# A helical minibinder against a reverse transcriptase zinc-binding domain-containing protein

The target is a reverse transcriptase zinc-binding domain-containing protein from Oreochromis, possibly a single domain of it: MSRELRSRLVQFKILNRVYWTPSRLHRVGLATDDACWKCQQGSGTLLHLLWGCSKVQDYWTHIHKVVEKVAGQRVPFMNSLYVLGDPSALSHLPTPLAHWIQTAIMLGRKLLVKEKVNLQKLNLFIWT

The starting design is a 63-residue minibinder: MRSDDSRDEAFAKFMKKMSEALTEEVDEIMENGDDGDSEDDIELFLIFLEAFADAYADPRKEP

Computed backbone of the complex, before any changes:
Amino acid sequence: MSRELRSRLVQFKILNRVYWTPSRLHRVGLATDDACWKCQQGSGTLLHLLWGCSKVQDYWTHIHKVVEKVAGQRVPFMNSLYVLGDPSALSHLPTPLAHWIQTAIMLGRKLLVKEKVNLQKLNLFIWT
Amino acid sequence: MRSDDSRDEAFAKFMKKMSEALTEEVDEIMENGDDGDSEDDIELFLIFLEAFADAYADPRKEP
Repeated sequence: MSRELRSRLVQFKILNRVYWTPSRLHRVGLATDDACWKCQQGSGTLLHLLWGCSKVQDYWTHIHKVVEKVAGQRVPFMNSLYVLGDPSALSHLPTPLAHWIQTAIMLGRKLLVKEKVNLQKLNLFIWT
Repeated sequence: MRSDDSRDEAFAKFMKKMSEALTEEVDEIMENGDDGDSEDDIELFLIFLEAFADAYADPRKEP
């Protein structure tokens, strides 16, 4: 595992402890179940909310079509790129193009995180 | 003929400007807040991405 990917995994684990996900709310007794708020399927962990949820997969698939259109070639569809921002899947692209793609994915991830956090009214302003 | 690489510089500069433009649009979306329907924010973002992809792939455009 690359050092960059390991650092990103550590950052993800920190985020998983900070965000009020359905699984965390259930674990601390504030919710009666841990189901994902969007799909109602399975545990609403941070990884599910950012990748595994079917509604989220539709979102990433839409972005991925744009990514491949801009790249002009296939790009691996993998959670290490979309959730963790690991640039390894873009290593065959010219650097300016890889940078735009990574920026687009990062912004898409930022909006997805805002949607998941802001739909839950508990502790909305943890970072204020 | 050596090469051309003011094309490479132009491409890099263009892509950097496009990254900055997309970032500014998303920052504006994030600052306008959520009125309880963040699906509109996501849809607007996807519209911006698609518009960029269309312009990048086919620079011929009608206003």

The site is largely helical. One stretch of the target presents Y59, H62, I63, V66, K69 and V70. Another runs from P96 and L97 through W100, T103 and L107 to K110 and L111, followed by a loop bearing K114 and E115. The binder lays its first helix mainly along the latter stretch, while its second helix bridges the two.

All structures and binding outcomes here are computed, and none is measured. Each design is made from the best one so far, called the working design, and compared with it. Mutations always refer to the binder.

## The surface from target P96 to L111

The first design combines A12M and I42V, and the predicted consequence for complex formation is a large loss. In the starting design, binder A12 rests on target P96, and binder I42 touches target Y59, L111 and E115. The mutant cannot be placed on the target with confidence, so it offers no new contacts to examine. Methionine may crowd the proline, or valine may leave a gap, but the two effects cannot be separated.

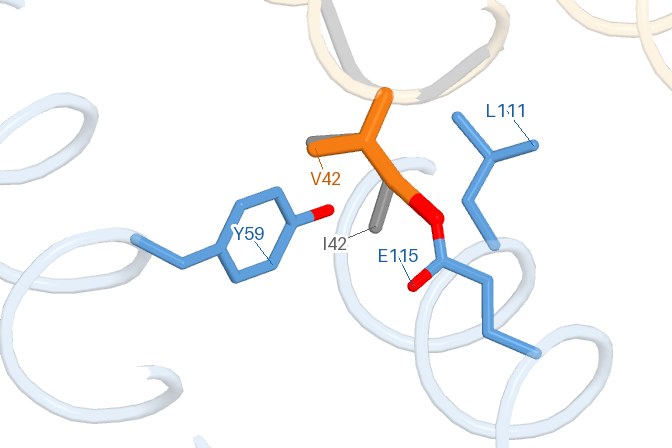
I42V near target Y59, L111 and E115, with the old side chain gray, the new one orange and target residues blue. These views use one predicted model apiece and draw its polar contacts as dashes; the text follows the consensus of the predictions, so the two can differ.

Carrying M15F, the binder is predicted to bind about as well as the working design. Binder M15, in the first helix, lies against target P96, L97 and W100. Phenylalanine keeps these partners and reaches target V70, while binder F11 picks up target P94. This nonpolar patch appears to have room for a ring, although the added contacts bring no clear advantage, and methionine stays.

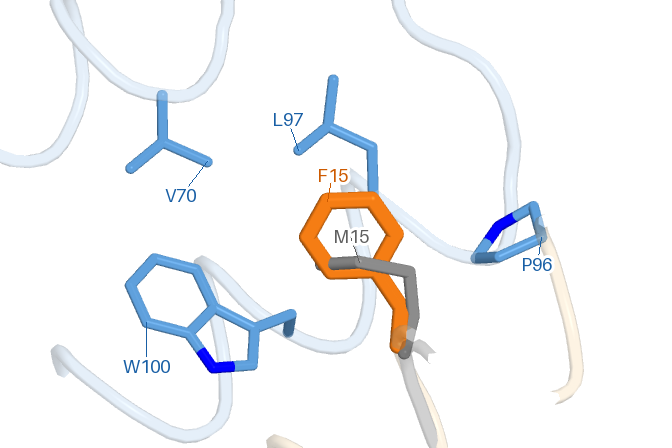
M15F among target V70, P96, L97 and W100.

With A12G, the binder is expected to bind less avidly. The methyl group of A12 sits on target P96, which glycine only grazes, and a new contact between binder T23 and target L107 does not compensate. Glycine also favors helices less than alanine does, so the cost may come from both lost packing and a looser first helix.

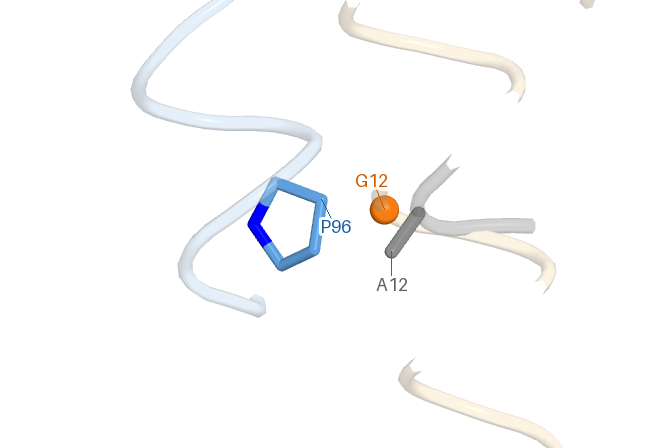
A12G beside target P96.

For S19G together with L22T, the modelled consequence is a large loss. Both positions lie midway along the first helix, where S19 meets target T103 and L22 covers target W100, A104 and L107. No reliable complex emerges for the mutant. A shorter, more polar side chain at 22 plausibly uncovers nonpolar surface, and glycine may weaken the helix, but neither mutation can be blamed individually.

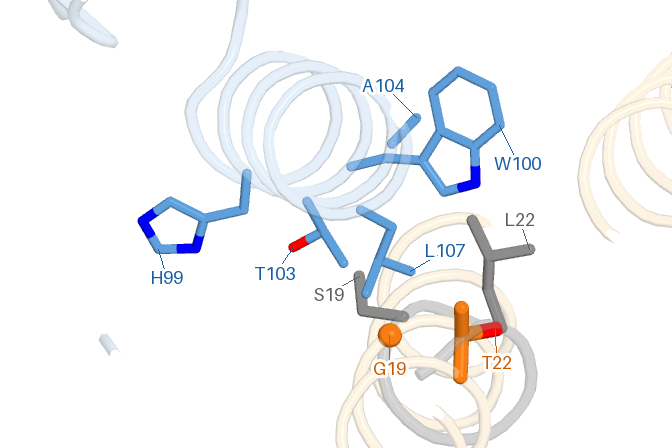
L22T and S19G facing target H99, W100, T103, A104 and L107.

## Around target Y59, T103 and the K114 loop

Carrying I42M, the binder is predicted to bind better than the working design. Methionine, early in the second helix, retains isoleucine's contacts with target Y59 and L111 and exchanges target E115 for L112. Its longer, unbranched chain probably settles further into the nonpolar surface. The gain comes even though binder S19 slips away from target T103, and I42M is carried forward.

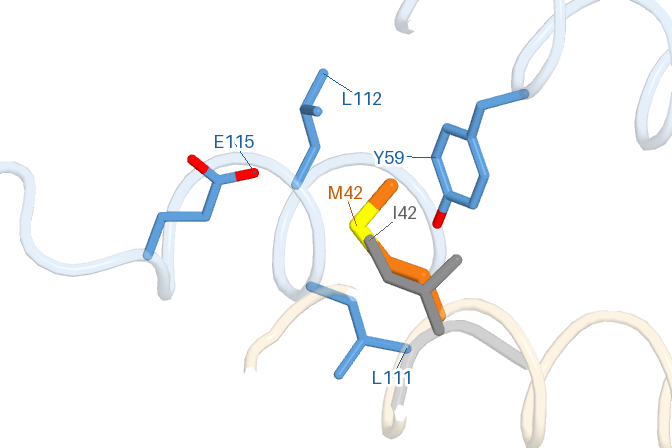
I42M with target Y59, L111, L112 and E115.

With I29L and D54E, the binder is expected to bind much as before. Binder I29 only brushes target L111 and K114, and leucine brushes K114 alone. In the second helix, D54 forms a salt bridge with target K69 that the longer glutamate does not keep, and binder E50 loses its bridge to the same lysine. Meanwhile, binder S19 and T23 move against target T103 and L107. Either these salt bridges matter little or the changes offset one another. Neither mutation is kept.

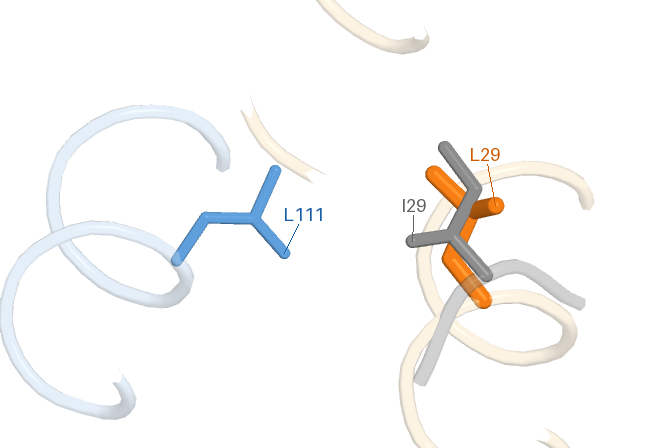
I29L near target L111.

S19T with D41M gives a predicted gain in complex formation. Where S19 makes only glancing contact with target W100 and T103, threonine, with its extra methyl group, fits against target H99 and T103. In the second helix, the salt bridge from D41 to target K114 gives way to methionine lying against that lysine, whose side chain is hydrocarbon for most of its length. The bridge from binder E50 to target K69 also disappears. Closer packing at either position could explain the gain, and both mutations enter the working design.

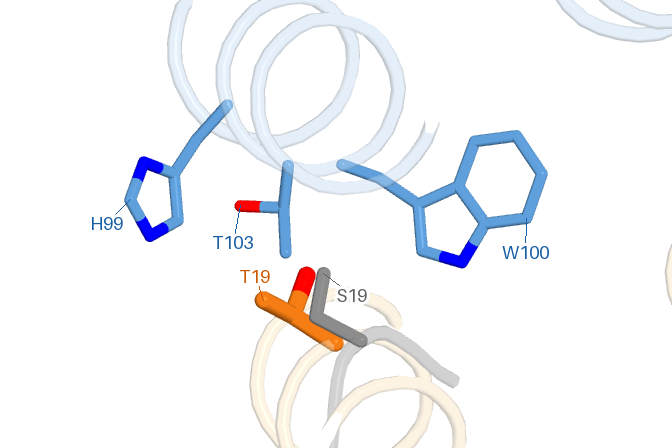
S19T beside target H99, W100 and T103.

Carrying S38I and E39I, the binder is predicted to bind far worse than the working design. At the start of the second helix, binder S38 touches target E115 and hydrogen-bonds to target N118. Binder E39 forms a salt bridge with target K38, though it also lies near the like charge of E115. The mutant yields no trustworthy binding mode. Isoleucine can make neither polar interaction, which suggests that this edge is poorly suited to a pair of bulky nonpolar residues.

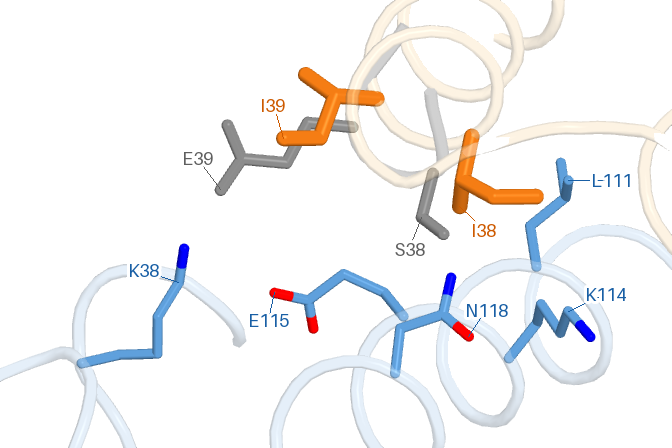
S38I and E39I near target K38, L111, K114, E115 and N118.

## The surroundings of target W100

With M15L, the binder is expected to bind far less avidly. Leucine still touches target P96 and L97 but loses methionine's contact with W100. Nearby, binder F11 leaves target P96, and binder F52 leaves target V70 and W100. New contacts from binder D27 to target K110 and from binder F45 to target Y59 do not make up for this. Since phenylalanine is tolerated here, the likely problem is leucine's shorter reach and forked shape.

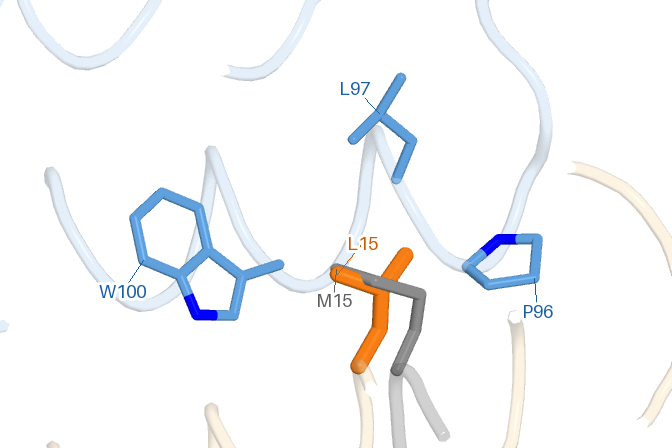
M15L with target P96, L97 and W100.

The computed consequence of L49I is a gain. Both side chains, in the middle of the second helix, contact target I63, V66 and W100. The differences appear among their neighbors, as binder F45 now reaches target A104 and binder E50 meets target V66. Moving the branch closer to the backbone may let the helix seat more snugly. L49I joins the working design.

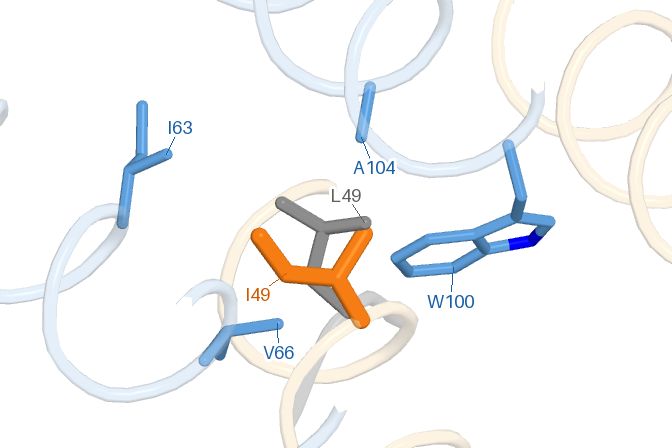
L49I among target I63, V66, W100 and A104.

Carrying M18Q and E43S, the binder is predicted to match the working design. Methionine and glutamine at 18 both merely skim target W100, and neither residue at 43 has a lasting partner on the target. Binder M42 adds a contact with target E115, without evident benefit. These peripheral positions seem to accept polar replacements, but the pair is not retained.

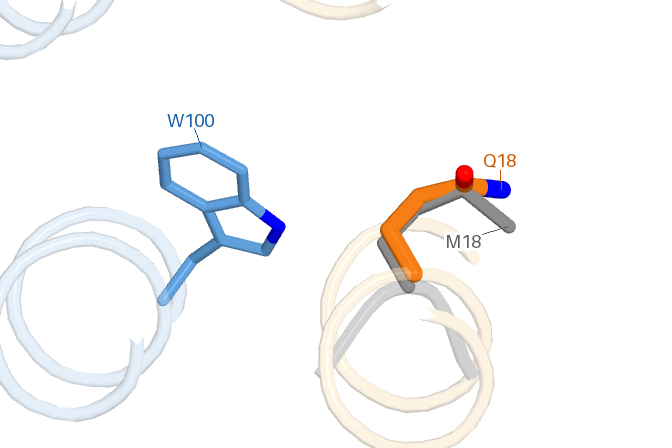
M18Q near target W100.

With K16E and T23V, both in the first helix, the binder is expected to hold the target about as before. Position 16 stays clear of the target with either charge. Valine at 23, much like threonine in shape, makes the same faint contact with target T103 and L107, and binder M42 again picks up target E115. A more nonpolar side chain probably adds little when it lies so far from its partners. The working design is unchanged.

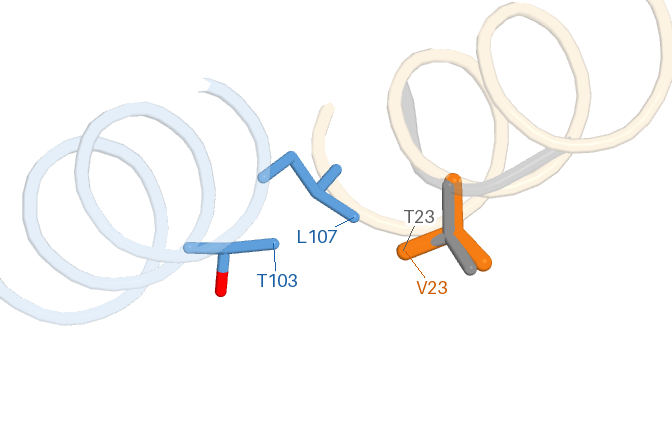
T23V near target T103 and L107.

M15L, now in the background containing I49, brings a large predicted loss, as it did earlier. This time leucine holds target W100 but gives up P96 and L97. Binder L22 also loses target T103, and binder M41 loses target L111. The two leucine models differ in detail, yet in neither does it span the patch that methionine and phenylalanine both cover.

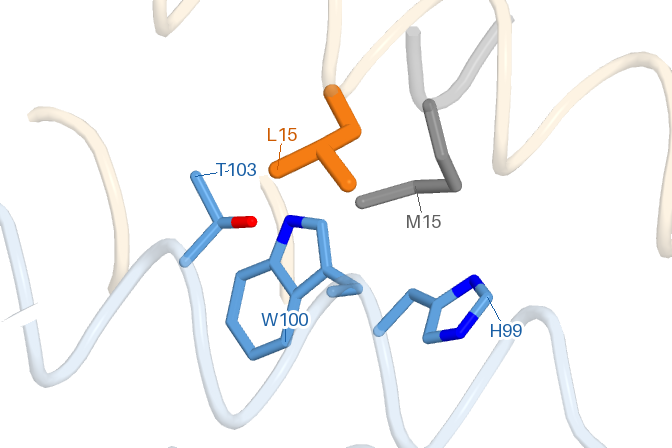
M15L with target H99, W100 and T103, the old binder superimposed on the new pose.

## The binder's tail and the patch at target K110

Carrying P63Q, the binder is predicted to bind like the working design. This C-terminal residue makes no persistent contact with the target as either proline or glutamine. A salt bridge between binder D35 and target K114 drops out with little apparent cost, and the mutation is not kept.

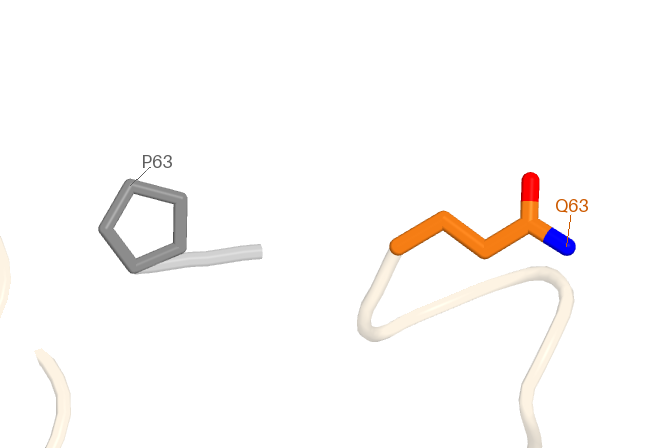
P63Q, the old binder superimposed on the new pose, with no target residue close enough to draw.

With M30E, the binder is expected to bind much less avidly. At the end of the first helix, M30 lies across target K110, L111 and K114. Glutamate keeps the first two and forms a salt bridge with K110, but lets go of K114. Binder D35 also loses its bridge to K114, and binder I49 loses target W100, while binder M42 gains target E115. Although the lysines make an acid look attractive, their hydrocarbon stems and L111 appear to favor a nonpolar partner.

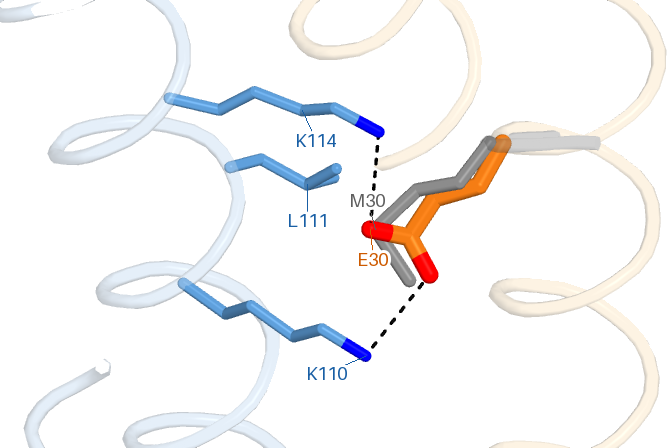
M30E with target K110, L111 and K114.

For M18P with M30F, the modelled consequence is a large loss. Proline gives up the faint contact of M18 with target W100. Phenylalanine at 30 touches target K110 and makes a backbone hydrogen bond to K114, but no longer covers L111. The first helix shifts: binder A12 and M15 leave target P96, and M15 also leaves L97, while binder F11 and T19 meet target W100 and binder T23 meets target L107. Proline lacks the amide hydrogen a helix needs and could cause this rearrangement, but the ring at 30 may also contribute.

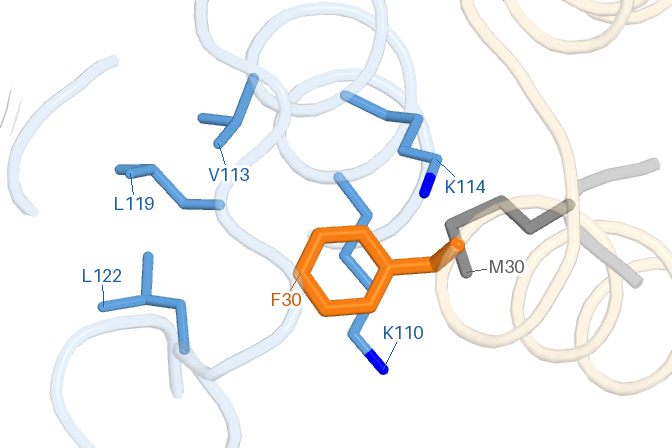
M30F near target K110, V113, K114, L119 and L122, the old binder superimposed on the new pose.

Carrying R60K, the binder is predicted to bind about as well as the working design. The mutation preserves a positive charge in the tail, where neither side chain engages the target steadily. Arginine stays.

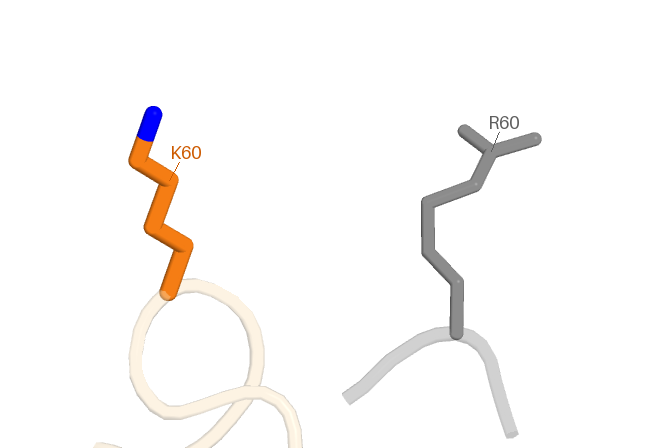
R60K, the old binder superimposed on the new pose, with no target residue within drawing range.

## The whole interface

The best design carries S19T, D41M, I42M and L49I. It has a confidently modelled interface and is predicted to bind far better than the starting design.

Its sequence is: MRSDDSRDEAFAKFMKKMTEALTEEVDEIMENGDDGDSEDMMELFLIFIEAFADAYADPRKEP

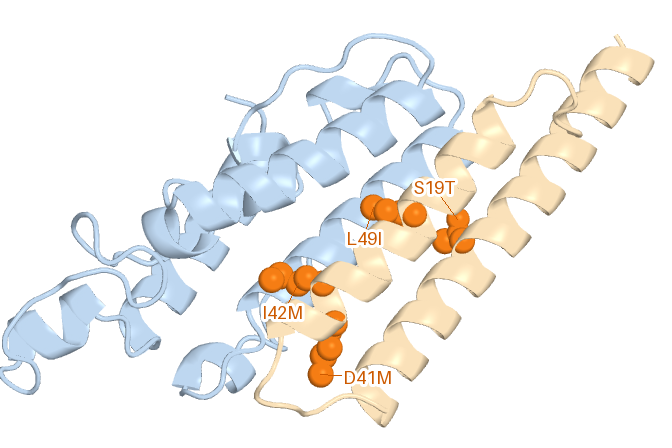
The final complex, with the target pale blue, the binder pale orange and side chains that differ from the start shown as orange spheres.

The predictions favor a continuous nonpolar face fitted to the target from P96 and W100 to L111. On the binder's first helix, F11, A12, M15, L22, V26 and M30 supply it. Position 12 does better with alanine than glycine, position 15 needs the reach of methionine or phenylalanine, and position 30 favors methionine. On the second helix, F45, L46 and F52 cover nonpolar surface, with methionine preferred at 42 and isoleucine at 49. Threonine at 19 and methionine at 41 are favored as a pair. At the edge, the models support keeping polar S38 and E39, whereas positions 16, 23, 43 and the tail tolerate the changes tried.

The same predictions argue against leucine at 15, an acid at 30, and designs that put glycine or proline within the first helix. On this target, a side chain's fit appears to count for more than an added salt bridge or greater hydrophobicity alone.